The target is a bacterial GyrI-like small molecule binding domain protein: METIVIKLNPELLENPDLDLRYTVPDRIEELSDKKIMDNGYDYLEGQNNPIGIWMKTESAEQNYQFIIDMLKKEMFLENDLSKSAEIYISKSDCDELENCKKVYPL

The starting binder is a nanobody: QLQLVESGGGLVQAGGSMRLSCAASGSISGKYMGWHRQAPGKQRELVAAILGGDTDYDDSVKGRFTISRDNTKNTVYLQMNSLKVEDTAVYYCARITYRKGGKVYWGQGTQVTVSS

Folding the sequences together gives this model.
């Protein structure tokens, strides 16, 4: 399984809501027909405890654009996540964000 | 895997103080860390937790125990003051993550014995 991480910084959110840890991965899993599945969340290094939403998929390189497109079309708990989210990928089951490649924003 | 090693336990007189240390094999910056304890015949219970600068305590230790961290030394501390016989337990350092179905990664524990 390959890795996609969606990083959310609470300071950049219009409506900081911890339920994003659940609603974002649930919606992605639903719309991708489980091609991109929830792999839990964790806190990341940085000011104000950024949140990493970790997802697993067969091909991160083939699937991360789907997430970007979805974030541009939908609001999540009154947040436009396309304006503040970062997306990272890895070809492995990556455990640390520093070992992943940032793919959004460019 | 992040490895956790506790130290600083031992025998202490009631009313005394003790400081536990938890050395991590890698970075703890940004990670959810905690101290748990287990008395003989009882379930392991959360004592204190720390995430960034935010701390949380079990009511039984609030005001007596202080959790802290030193990210440059990859070390978590538990300062225990006004110790009671009821604080006697094995104390475990913990790394808590909600990835991969939720995990707690434990150290091997350090014994704290409070004598009357």

Numbering runs sequentially along each chain, without an antibody scheme. The target site is acidic. It comprises strand residues N39 to Y43 and W54, loop residues L44, E45, N49 and C94 to E96, and helical E98. The nanobody's CDR3 pairs backbone to backbone with target N39 and Y41, while CDR1 and CDR2 touch residues nearby. All structures and binding effects here come from computation, and none is measured. Each trial modifies the incumbent, the best design so far.

Trial 1 combines S29D, G52N, Y98R and K100I. Binder S29 rests against target E45, and G52 grazes target N49. Y98 pairs with the backbone of target Y41, and K100 with that of target N39 while forming salt bridges to D93 and D95. The variant ranks far lower and has no reliable pose. Lost charge complementarity may contribute, but no single change can be blamed.

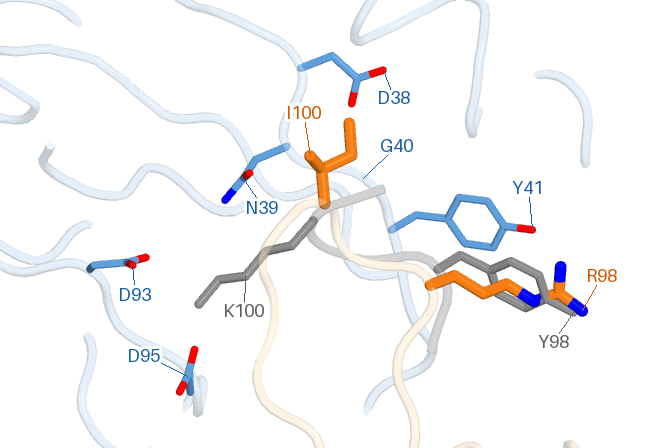
K100I and Y98R near target N39, Y41, D93 and D95, with old side chains gray, new ones orange and target residues blue. Here and below, any dashes link polar atoms that lie close in one sampled model; the text goes by what most predictions agree on, which may be fewer bonds.

Trial 2, T97H, replaces a CDR3 threonine that hydrogen-bonds to target D42. This is expected to hurt badly. The binder cannot be placed with confidence, perhaps because a ring does not fit where the small hydroxyl group did.

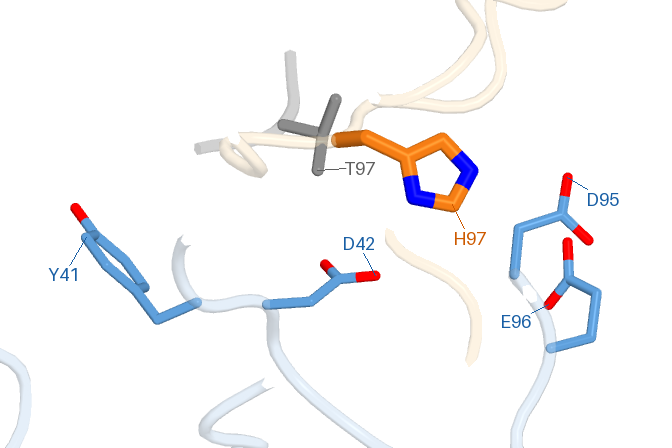
T97H near target Y41, D42, D95 and E96.

Trial 3 is R99S. This CDR3 arginine pairs with the backbone of target Y41, lies against D42 and W54, and forms a salt bridge with D95. The change is predicted to be very harmful. No dependable pose emerges, and serine probably lacks the reach and charge for this acidic patch.

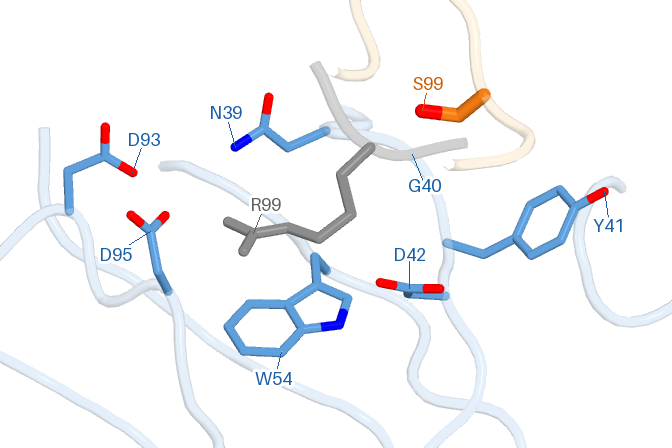
R99S laid onto the incumbent's pose, near target Y41, D42, W54 and D95.

Trial 4, G30L, adds a side chain where CDR1 skims target Y43, L44 and E45. It ranks lower, with an uncertain pose. The loop may need glycine's small size or flexibility.

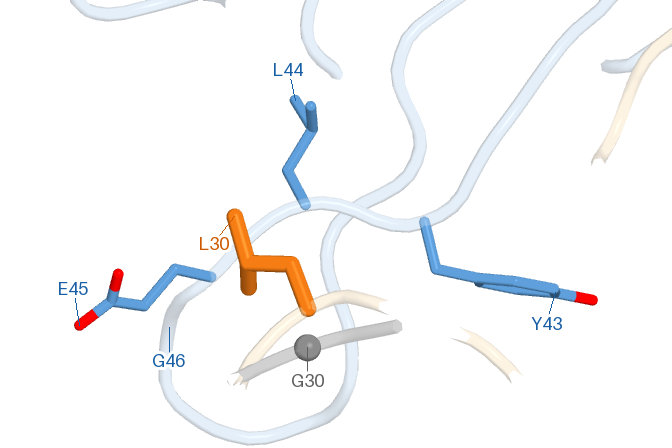
G30L laid onto the incumbent's pose, near target Y43, L44 and E45.

Trial 5, S29Y, enlarges the CDR1 residue resting on target E45. It is expected to hurt greatly. With no trustworthy pose, one can only suspect that the ring is too bulky.

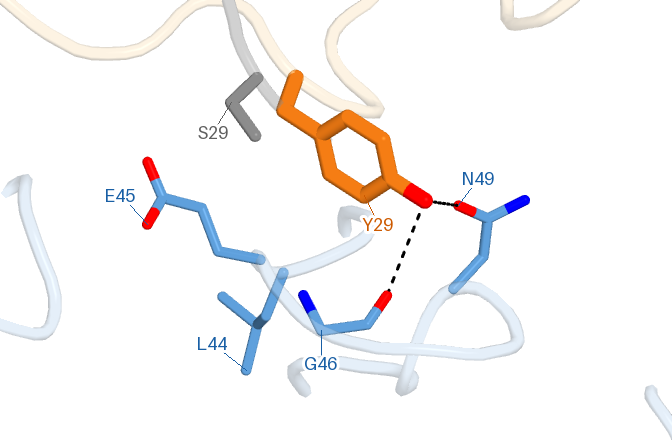
S29Y near target L44, E45, G46 and N49.

Trial 6, K31R, alters CDR1's salt bridge partner for target E96. The change is predicted to be harmless but no improvement, so the incumbent stays. Arginine keeps the bridge, hydrogen-bonds to the backbone of target Y43 and touches L44 and E45. Among other shifts, binder R95 and T97 lose their bonds to target D42, so gains and losses may cancel.

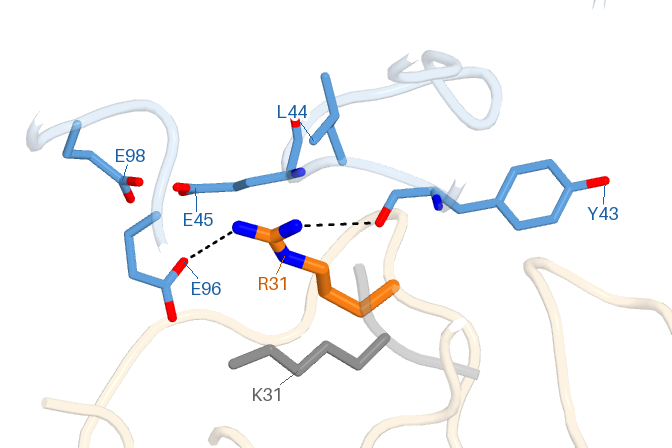
K31R near target Y43, L44, E45 and E96.

Trial 7, K100G, removes the CDR3 side chain that bridges to target D93 and D95. It ranks higher and becomes the incumbent. The backbone bond to target N39 survives, binder Y98 gains contact with target Y43, and binder R99 moves its salt bridge from target D95 to D93. Glycine may let the loop settle better along the strand.

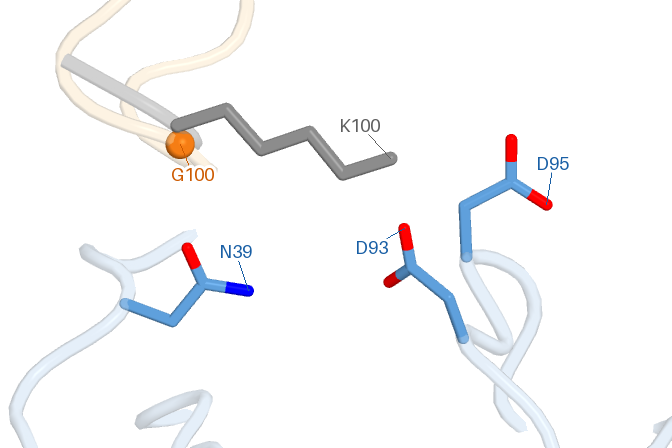
K100G near target N39, D93 and D95.

Trial 8, R99L, replaces the arginine that now bridges to target D93 and touches W54 and D95. The variant ranks far lower, without a credible pose. Like serine, leucine is shorter and uncharged, suggesting that hydrophobic contact alone is insufficient here.

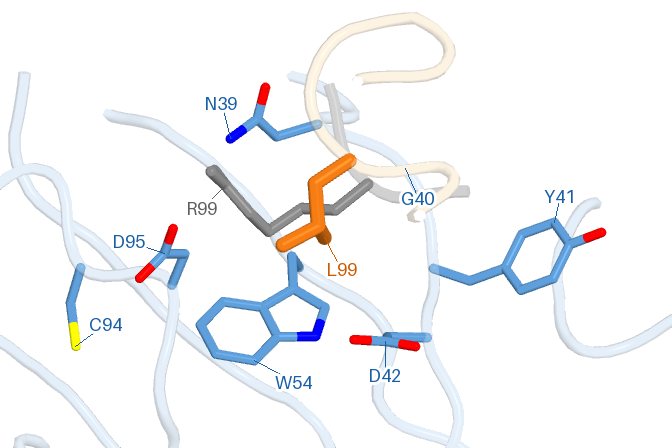
R99L near target Y41, D42, W54 and D95.

Trial 9 joins S29Y, D54F, Y98L and R99L. Binder D54, in CDR2, hydrogen-bonds to target N49, while the others touch target residues including E45, Y41 and W54. The set is predicted to be very harmful, and its pose is unresolved. S29Y and R99L each rank far lower alone, so little can be learned about the other two.

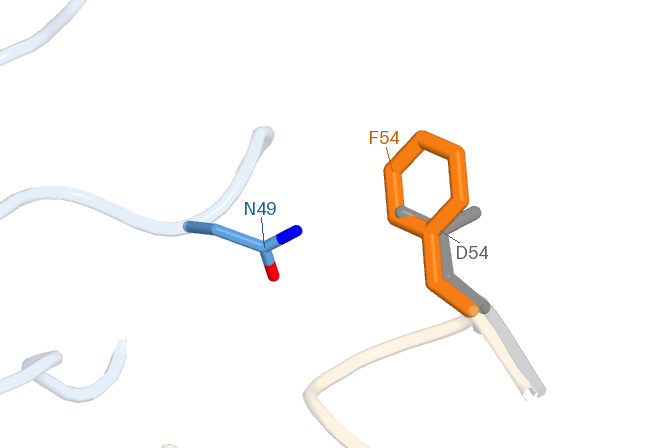
D54F laid onto the incumbent's pose, beside target N49.

Trial 10, Y98N, removes the CDR3 ring lying against target Y41 and Y43. This is expected to hurt severely, and no reliable placement results. Asparagine could make the same backbone bond, so the ring's packing probably matters.

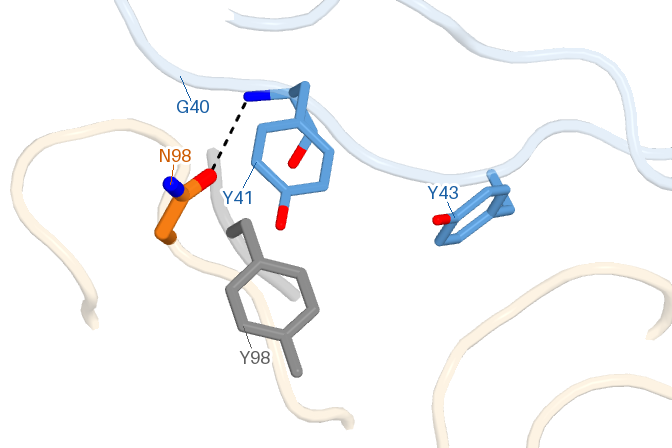
Y98N near target G40, Y41 and Y43.

Trial 11, Y32L, changes a CDR1 residue that only brushes target Y43. It is predicted to be helpful and joins K100G in the incumbent. Leucine's contact is just as slight, so the contacts do not explain the gain.

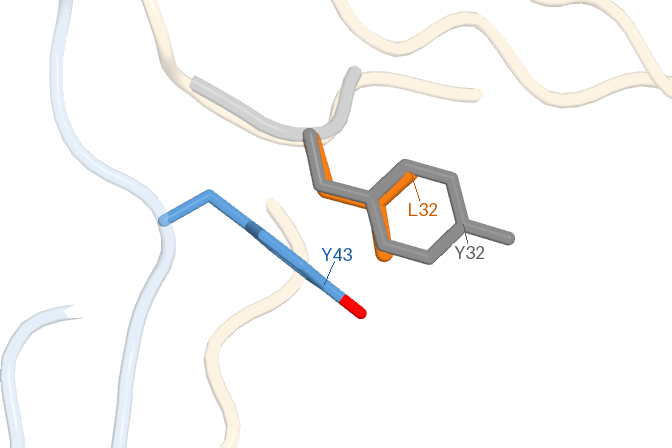
Y32L beside target Y43.

Trial 12, R95Y, replaces the CDR3 arginine that forms a salt bridge with target D42. It ranks far lower. Tyrosine hydrogen-bonds to D42, but binder Y98 loses target Y43 and binder R99 loses its bridge to target D93. A neutral hydrogen bond seems a poor substitute for the charge pair.

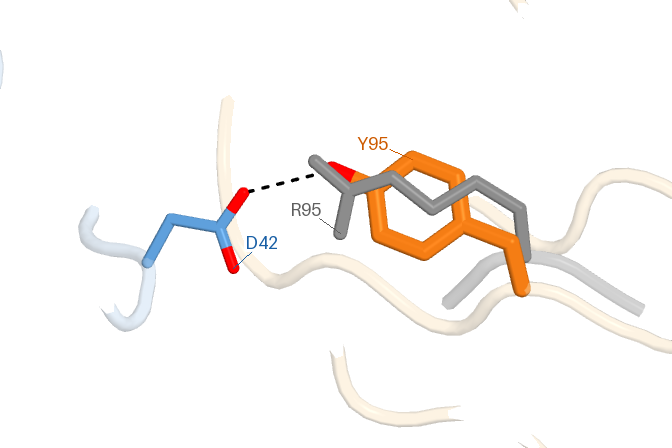
R95Y beside target D42.

Trial 13 combines G30F, L51F, G52Y and G100L. Binder L51 sits against target Y43 and N49, while the glycines make glancing or backbone contacts. Together they are expected to hurt greatly. The pose is uncertain, and crowding is plausible but cannot be traced to one position.

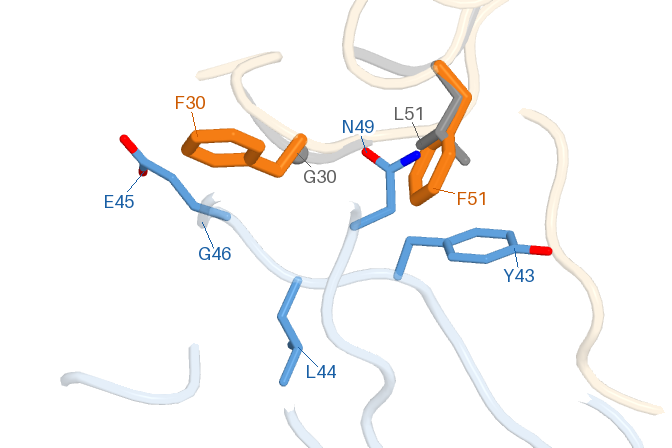
G30F and L51F laid onto the incumbent's pose, near target Y43, E45 and N49.

Trial 14, S29A, removes a hydroxyl that hydrogen-bonds to target E45 in the current incumbent. It ranks about the same and is not kept. Alanine still touches E45, suggesting that the hydrogen bond is dispensable.

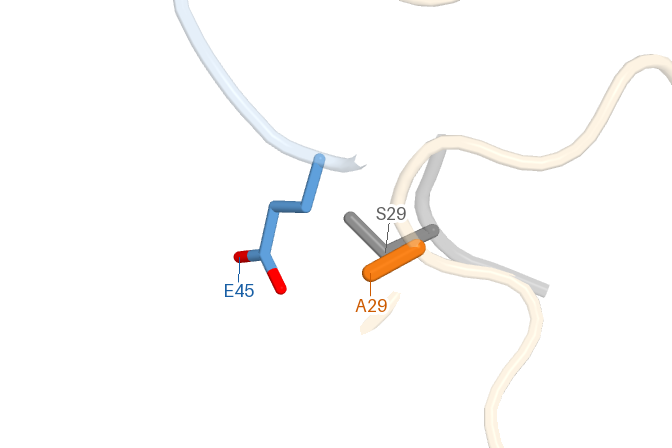
S29A beside target E45.

Trial 15 makes S29G, L51W, G52Y and G100P, at positions contacting target E45, Y43, N49 and N39. The combination is predicted to be very harmful and yields no convincing pose. Proline cannot donate a backbone hydrogen bond and the rings may crowd CDR2, though neither effect is isolated.

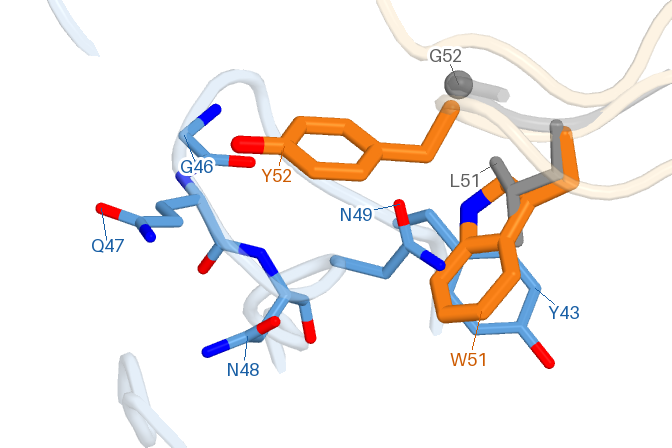
L51W and G52Y laid onto the incumbent's pose, near target Y43 and G46 to N49.

Trial 16, G100K, restores lysine where glycine bonds to the backbone of target N39. It ranks lower. Lysine keeps that bond and adds a salt bridge to target D38, so glycine's conformational freedom seems worth more here than an extra charge pair.

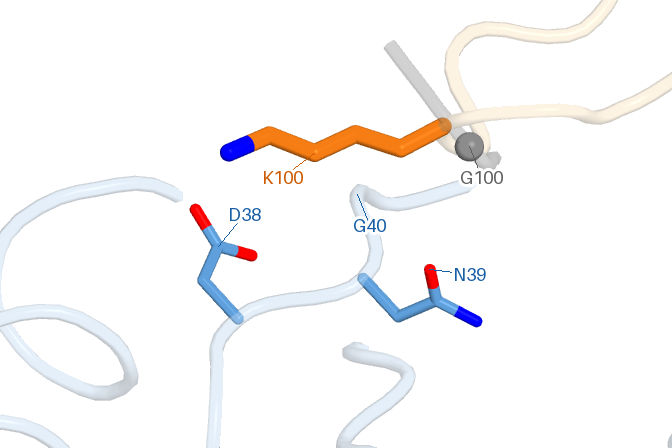
G100K near target D38, N39 and G40.

Trial 17 combines S29I, L51V, Y98F and R99K. Binder S29 contacts target E45, L51 touches target Y43 and N49, and Y98 lies against target Y41 and Y43. R99 currently bridges to target D93 and D95. The set is expected to help and becomes the incumbent. I29 still touches target E45, V51 keeps target Y43, and F98 keeps target Y41. K99 retains the backbone pairing, lies against target D42, W54 and C94, and bridges to E96 instead. Preserving the ring and the positive charge probably makes these changes compatible, but none can take individual credit.

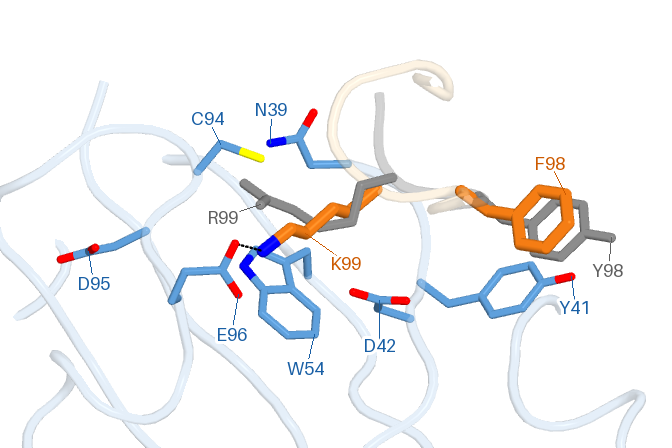
R99K and Y98F near target Y41, D42, W54, C94 and E96.

The best design overall carries S29I, Y32L, L51V, Y98F, R99K and K100G. It ranks far higher than the start, with a confidently predicted interface: QLQLVESGGGLVQAGGSMRLSCAASGSIIGKLMGWHRQAPGKQRELVAAIVGGDTDYDDSVKGRFTISRDNTKNTVYLQMNSLKVEDTAVYYCARITFKGGGKVYWGQGTQVTVSS

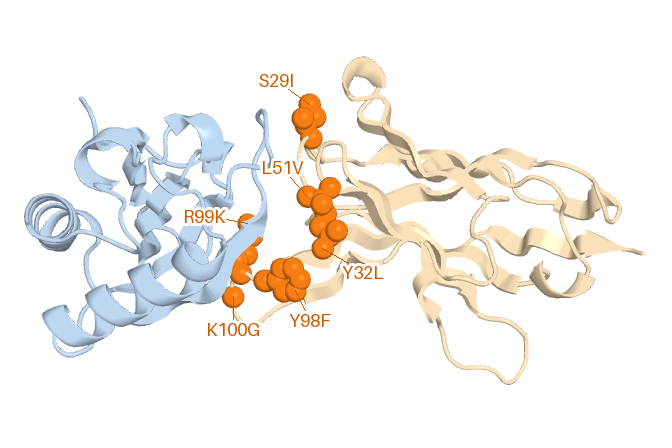
The final complex, with the target pale blue, the binder pale orange and side chains that differ from the start as orange spheres.

For this target, the predictions favor a CDR3 that pairs with the backbone of target N39 and Y41 and places positive charge selectively. On the binder, that means arginine at 95 and threonine at 97 facing target D42, an aromatic ring at 98 against target Y41, a long cationic side chain at 99 beside the acidic loop, and glycine at 100.

Around this core, the favored binder has a basic residue at 31 for target E96, a compact residue at 29 against target E45, an aliphatic one at 51 against target Y43, and leucine at 32. It also retains D54 for target N49. The predictions argue against tyrosine at binder positions 29 or 95, bulk at 30 or 97, losing the ring at 98, short neutral residues at 99, and lysine at 100, even though it can form salt bridges.